The starting design was an 87-residue minibinder modelled against the C-terminal helicase domain of replication protein 1a from Cucumber mosaic virus. It lay on the target through its first and third helices.

Target sequence: DTTFRSPQDVVPLVRLMATKALPKGTHSKYTKWVSQSKVKRSVTSRAIASVTLVDLDSSRFYITMTQADKASLISRAKEMNLPKTFWNERIKTVHESQGISEDHVTLVRLKSTKCDLFKQFSYCLVALTRHKVTFRYEYCGVLNGDLIAECVARA

Starting design: GETEEERRPREVLLNLIREEIRYLREFLRRNRLSRRERREAEELIREAERILREAERGENIKDLIYRFQILYLRTDGLFRKYEEANQ

Here is the predicted structure of the unmutated complex.
């Protein structure tokens, strides 16, 4: 079900993301597009109107690019009366998630901050490679230059 | 907030490079590779180690991220070619 690093459907998505992150005019041998495999999809995305629409679920691990988005999601978890162990252990930033591998991961992007990290291949690669089974991307607003949104939407 | 997260791309890059080296070394260890495949994997490790040293020194992080993107794509190409040949 997995290659050397990630679920099989993630490989062409990461390849696509890396290609899009390269400067224009980069050598064509690195920019060849690889068709999405016929393997079961592990990656989905949806737009949400606000943090109140994030599905907080005990089976999922939650990541955000910024501490501000992390704090907003934790506040939402508290409003839902979720246990302290949930937000202490299962809501982290992407930076904090390095080295973690979980079956089900949700990346959350809220309108609380402006953030160029969604344009940076390295942060996006970390975010897309934490899951073993499913990845969901839930985001607020209109996203320009978001490498993950562009790649996941095409899948 | 976000300013701190935006100012620590070096740490993220360092961790990604260390991961890539681990994957390449496991690839060398666990697989029966042709002479050409072994040389290519070793070249990728050497390039990864160069990027790692430069990143540890704090040099041109944006350019190093770019070089890592290329390294990542080359490594993926090697793994895919091996899988196709040994399918």
């Amino acid at each position: 079900d997995t290659t050397f690093r990630s679920p099989q459907d993630v490989v062409p998505l990461v390849r696509l993301m890396a290609t899009k992150a390269l400067p224009k005019g980069t050598h064509s041998k690195y920019t060849k597009w690889v068709s999405q495999s016929k393997v079961k999809r592990s990656v989905t995305s949806r737009a949400i109107a606000s943090v109140t629409l994030v599905d907080l679920d005990s089976s999922r691990f939650y990541i955000t690019m910024t501490q501000a988005d992390k704090a907003s999601l934790i506040s939402r978890a508290k409003e839902m009366n979720l246990p302290k162990t949930f937000w202490n252990e299962r809501i982290k930033t992407v930076h904090e998630s390095q080295g973690i591998s979980e079956d089900h991961v949700t990346l959350v992007r809220l309108k609380s901050t402006k953030c160029d990290l969604f344009k940076q291949f390295s942060y996006c690669l970390v975010a897309l490679t934490r899951h073993k089974v499913t990845f969901r991307y839930e985001y607020c607003g209109v996203l320009n230059g978001d490498l993950i949104a562009e790649c996941v939407a095409r899948a | 907030g976000e300013t701190e997260e935006e100012r620590r791309p070096r740490e993220v890059l360092l961790n990604l490079i260390r991961e890539e080296i681990r994957y390449l070394r496991e690839f060398l260890r666990r697989n029966r590779l042709s002479r050409r495949e072994r040389r290519e994997a070793e070249e990728l490790i050497r390039e990864a180690e160069r990027i790692l040293r430069e990143a540890e020194r704090g040099e041109n992080i944006k350019d190093l991220i770019y070089r890592f993107q290329i390294l990542y794509l080359r490594t993926d190409g090697l793994f895919r070619k091996y899988e196709e040949a040994n399918q």

On helix 1, the binder's Val12 and Leu16 rested on the target helix running from Ser122 to Val126, while its Glu19 and Glu20 formed salt bridges with target Arg130 and Arg5. Helix 3 covered a largely nonpolar stretch that included target Phe4, Val14, Leu22, Tyr30 and Phe121. Every structure and binding outcome described here was computed, not measured.

The first variant changed tyrosine 66 to histidine, and its affinity in silico was on par with the starting design. The tyrosine had leaned on target Leu22 and Pro23, whereas the smaller ring reached only Pro23. The Leu22 contact apparently counted for little, and the starting design remained the current lead.

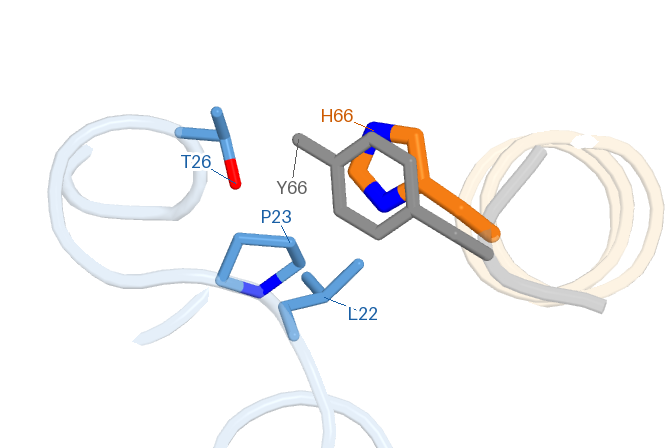
Tyrosine 66 to histidine near target Leu22, Pro23 and Thr26, with the old side chain gray, the new one orange and target residues blue. Only one of the repeated predictions is pictured each time, with dashes for its possible hydrogen bonds; the description keeps to bonds found in a majority of the models.

With tyrosine 23 changed to glutamate, the predicted grip on the target tightened. This helix 1 position moved from target Arg5 to Phe4, and the whole pose shifted. Binder Arg8 and Ile65 gained contacts with target His95 and Gln120, but binder Glu19 and Glu20 lost their salt bridges and Phe27 left target Phe4. These mixed changes did not clearly explain the gain. The variant became the current lead.

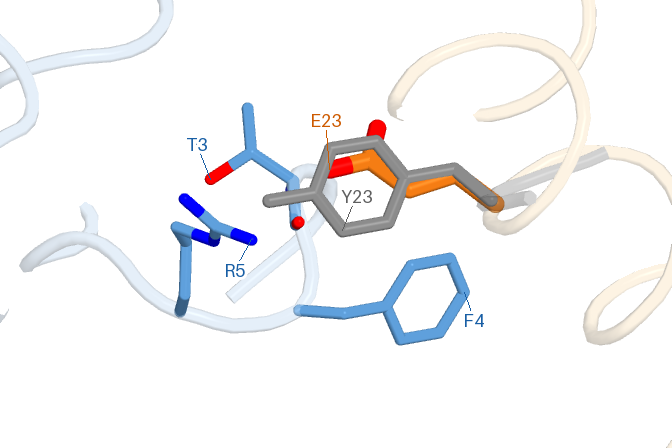
Tyrosine 23 to glutamate beside target Thr3, Phe4 and Arg5.

Substituting tyrosine 72 to methionine seemed to hurt predicted binding badly. The tyrosine, on helix 3, had sat against target Val14, Phe121 and Leu125, and the variant could not be placed reliably on the target. Methionine is hydrophobic but flexible, so this patch may have needed a broad, rigid ring.

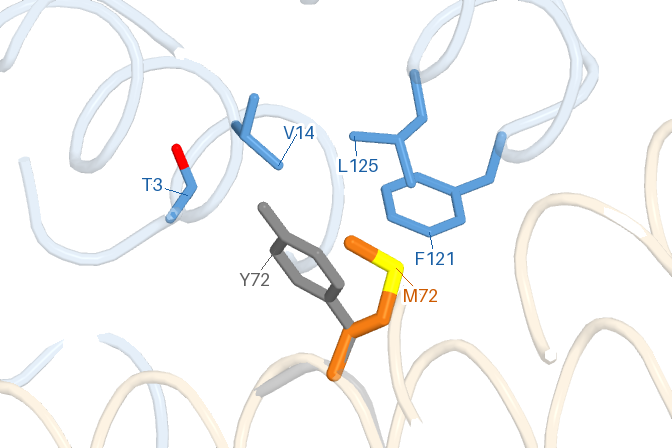
Tyrosine 72 to methionine, overlaid on the earlier pose, with target Thr3, Val14, Phe121 and Leu125.

Glutamate 2 to proline left computed affinity level with the current lead. The glutamate, in the binder's opening loop, had only grazed target His95, and the proline made no consistent contact, so there was probably little to lose.

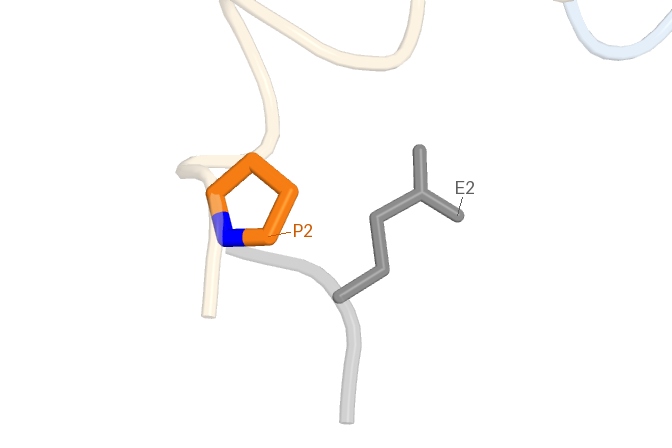
Glutamate 2 to proline, with the old binder overlaid on the new pose and no target residue near enough to draw.

The next variant combined glutamate 11 to serine with leucine 16 to tyrosine, and its modelled grip loosened sharply. No dependable pose emerged. Binder Glu11 had hydrogen-bonded to target His95, and Leu16 had nestled against target Ser122, Leu125 and Val126. Serine may have been too short for that bond, or tyrosine too bulky for the leucine's site, but the two effects could not be separated.

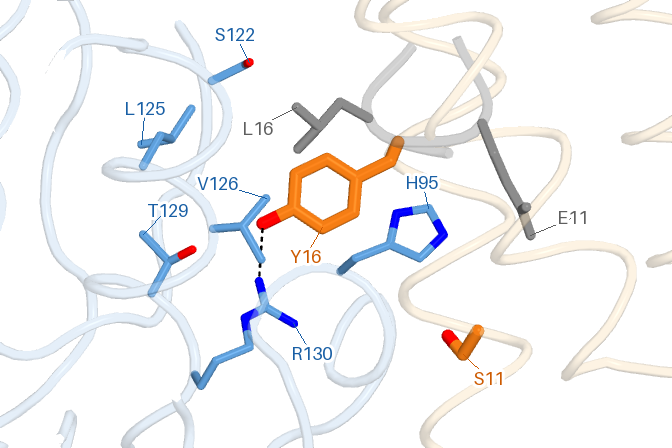
Leucine 16 to tyrosine and glutamate 11 to serine, with target His95, Ser122, Leu125, Val126, Thr129 and Arg130.

Arginine 8 to glutamate appeared to help binding in the prediction. The arginine, on helix 1, had touched target His95 and shared a backbone hydrogen bond with target Tyr123. The glutamate kept the His95 contact and both hydrogen-bonded to and lay against Tyr123. A shorter, acidic side chain may have fitted better in this pose, and the substitution was carried forward.

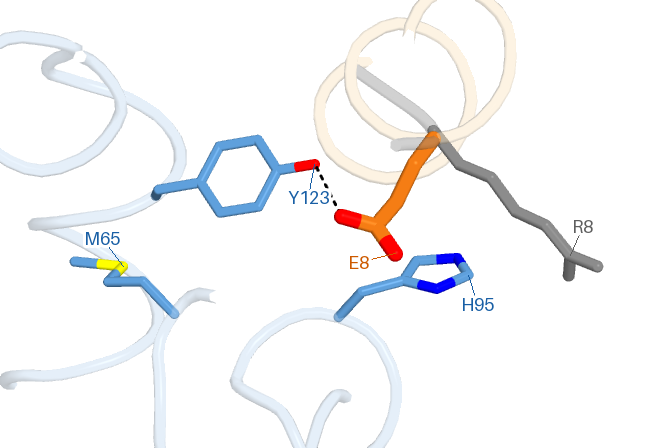
Arginine 8 to glutamate near target Met65, His95 and Tyr123.

When proline 9 to glutamate was paired with glutamine 69 to tyrosine, affinity in silico improved over the current lead. Binder Pro9 had rested on target Tyr123, which the glutamate merely brushed. On helix 3, Gln69 had hydrogen-bonded to the backbone of target Ala18 and Ala21, whereas the tyrosine spread across target Val14, Arg15, Ala18, Leu22, His27 and Phe121, a mostly nonpolar pocket plausibly suited to a ring.

The pose shifted too. Binder Glu19 regained its salt bridge to target Arg130, Glu20 and Glu23 paired with target Arg5, and Glu8 drew away from target His95 and Tyr123. Neither substitution could be credited alone, and both passed into the new lead.

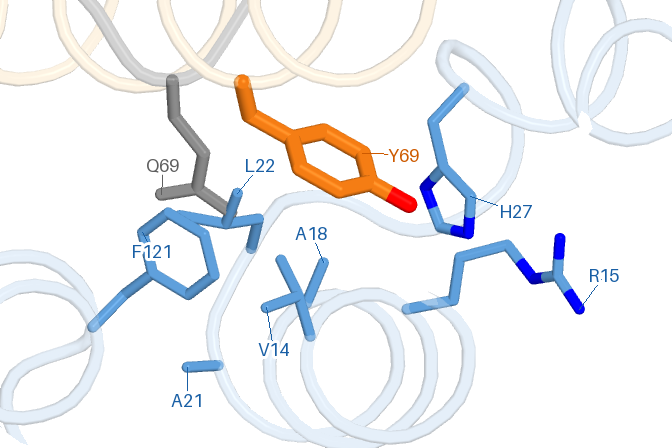
Glutamine 69 to tyrosine among target Val14, Arg15, Ala18, Ala21, Leu22, His27 and Phe121.

Glutamate 8 to alanine neither tightened nor loosened the predicted grip. By now the glutamate only skimmed target His95 and Tyr123, and the alanine only Tyr123. The earlier benefit may have belonged to the previous pose, or come from removing the arginine. The lead kept Glu8.

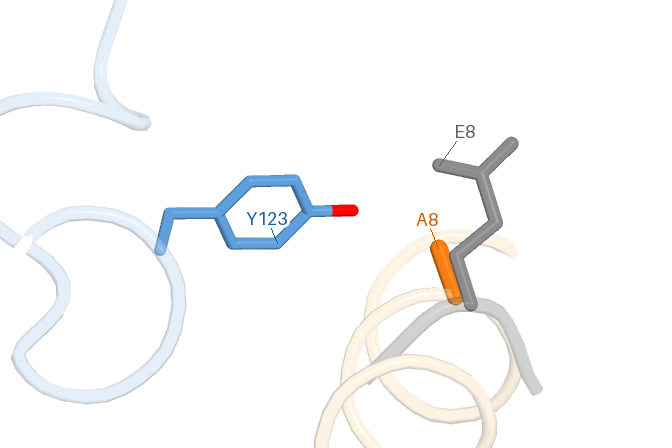
Glutamate 8 to alanine next to target Tyr123.

Tyrosine 72 to histidine was strongly detrimental to modelled binding. The tyrosine had been pressing on target Arg5 and Val14, while the histidine scarcely reached Val14 and Leu125. New contacts from binder Arg30 to target Phe4 and from binder Asp76 to target Arg5 did not compensate. Together with the methionine result, this suggested that the site needed both size and a flat aromatic face.

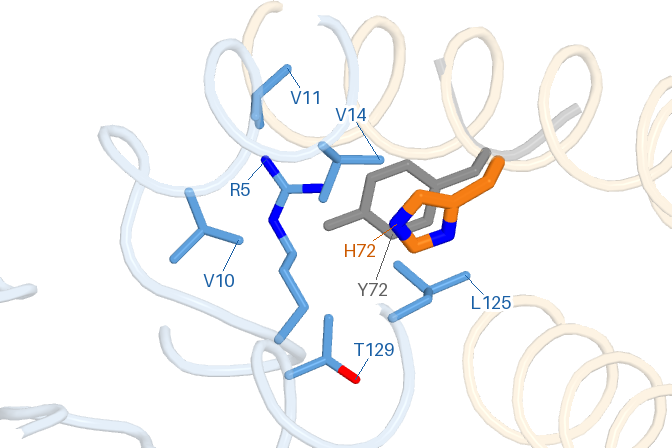
Tyrosine 72 to histidine with target Arg5, Val10, Val11, Val14, Leu125 and Thr129.

For aspartate 76 to glutamine, computed affinity matched the current lead. Both side chains sat on target Val11, so the charge on this helix 3 residue seemed dispensable. Binder Glu20, Glu23 and Tyr72 lost their contacts with target Arg5, while Glu23 picked up target Phe4, hinting that the Arg5 salt bridges were not essential.

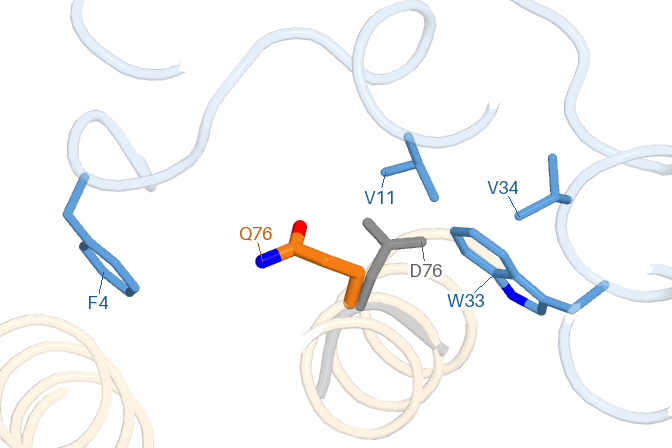
Aspartate 76 to glutamine near target Phe4, Val11, Trp33 and Val34.

The predicted grip also held steady with tyrosine 66 to phenylalanine. The ring stayed on target Leu22 and traded His27 for Thr26. As with histidine earlier, the tyrosine's hydroxyl appeared unnecessary.

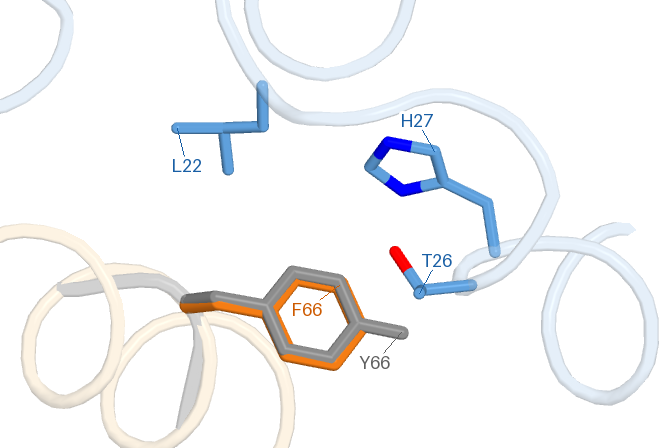
Tyrosine 66 to phenylalanine beside target Leu22, Thr26 and His27.

Glutamate 83 to leucine seemed not to matter for modelled binding. Near the end of helix 3, the glutamate had touched target Phe4 and hydrogen-bonded to target Gln8. The leucine kept Phe4 and reached target Asp1, perhaps making up for the lost bond with nonpolar contact.

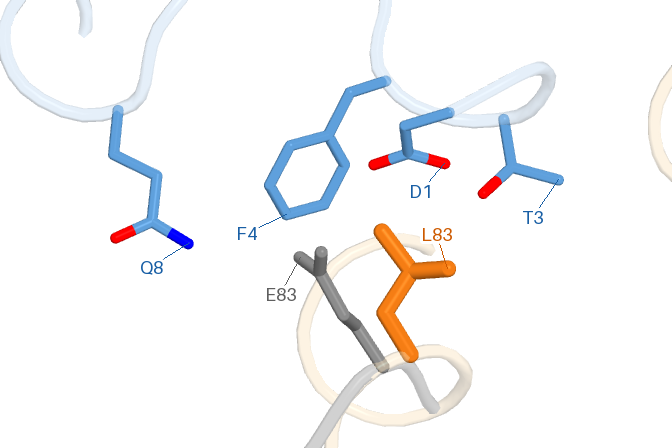
Glutamate 83 to leucine with target Asp1, Thr3, Phe4 and Gln8.

With leucine 73 to phenylalanine, affinity in silico declined relative to the current lead. The leucine had lain against target Arg15 and Tyr30, and the phenylalanine kept Arg15 but exchanged Tyr30 for Val11 and Val34. Binder Asn15 gained a hydrogen bond to target Gln98, but binder Tyr69, a helical turn from the substitution, lost target Arg15 and His27. The larger ring may have disturbed its neighbor's fit.

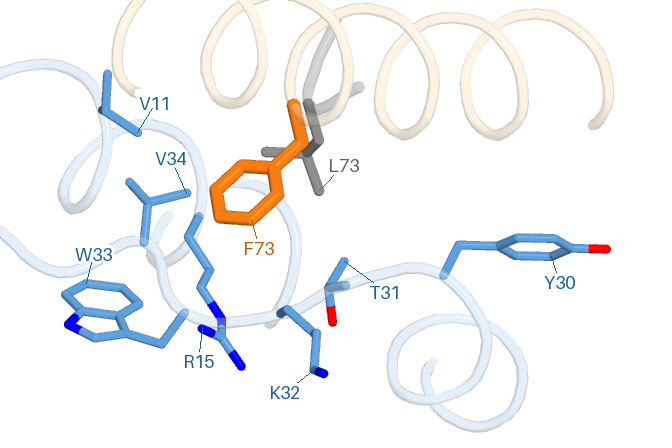
Leucine 73 to phenylalanine near target Val11, Arg15 and the stretch from Tyr30 to Val34.

Glutamate 8 to methionine together with isoleucine 65 to leucine left the computed grip about as tight as before. The methionine settled on target His95, which the glutamate had only brushed, and binder position 65 moved from target Phe121 to Ser122. Both positions seemed tolerant, although opposing effects could have cancelled out.

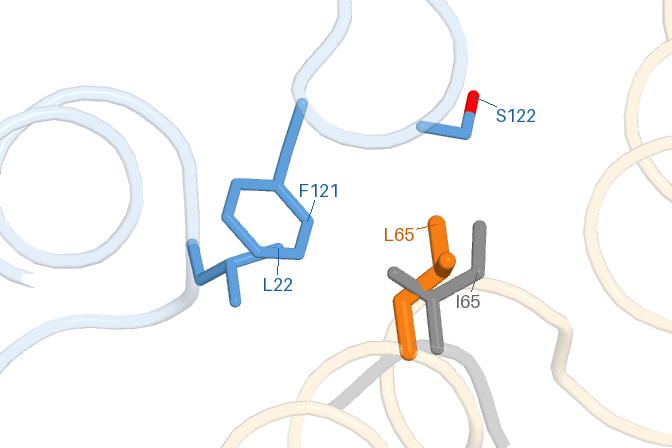
Isoleucine 65 to leucine with target Leu22, Phe121 and Ser122.

Tyrosine 69 to lysine, combined with glutamate 83 to asparagine, appeared to damage predicted binding severely. Of the tyrosine's broad footprint, the lysine retained only target Ala18 and Phe121. The asparagine left target Phe4 and Gln8 to hydrogen-bond with Thr2. Binder Glu8 recovered its earlier contacts, but Ile65, Arg74 and Asp76 came away from target Phe121, Tyr30 and Val11. A slender, charged lysine in a largely nonpolar pocket was the likelier cause, since position 83 had tolerated leucine, but neither substitution was tested alone.

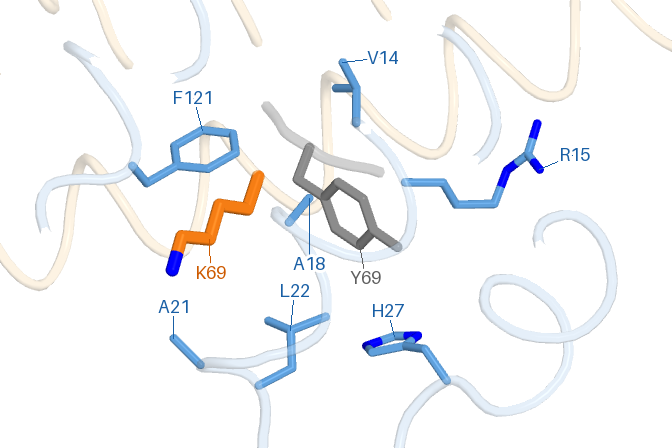
Tyrosine 69 to lysine among target Val14, Arg15, Ala18, Ala21, Leu22, His27 and Phe121.

The best design overall carried arginine 8 to glutamate, proline 9 to glutamate, tyrosine 23 to glutamate and glutamine 69 to tyrosine. It was predicted to bind far better than the starting design, with a confidently modelled interface.

Final design: GETEEEREEREVLLNLIREEIRELREFLRRNRLSRRERREAEELIREAERILREAERGENIKDLIYRFYILYLRTDGLFRKYEEANQ

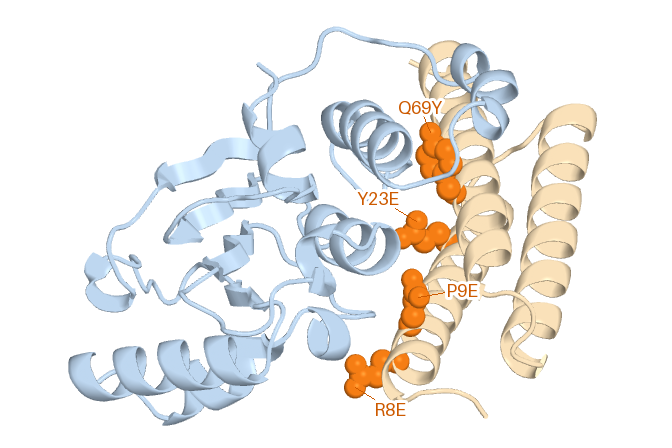
The final complex, with the target pale blue, the binder pale orange and the side chains that differ from the start as orange spheres.

For this target, the predictions favored a closely fitted core on the binder's helix 3: a large aromatic ring at 72 against target Val14, leucine at 73 against target Arg15 and Tyr30, and probably tyrosine at 69 in the pocket between target Val14, Leu22 and Phe121. On helix 1, they supported keeping Glu11 by target His95 and Leu16 on target Leu125 and Val126, though these were only changed together. Glutamate was preferred to tyrosine at 23 and to arginine at 8, although position 8 was tolerant in the final pose. Positions 2, 66, 76 and 83 also accepted substitutions. The changes to avoid were methionine or histidine at 72, phenylalanine at 73, and the pairings of Ser11 with Tyr16 and Lys69 with Asn83.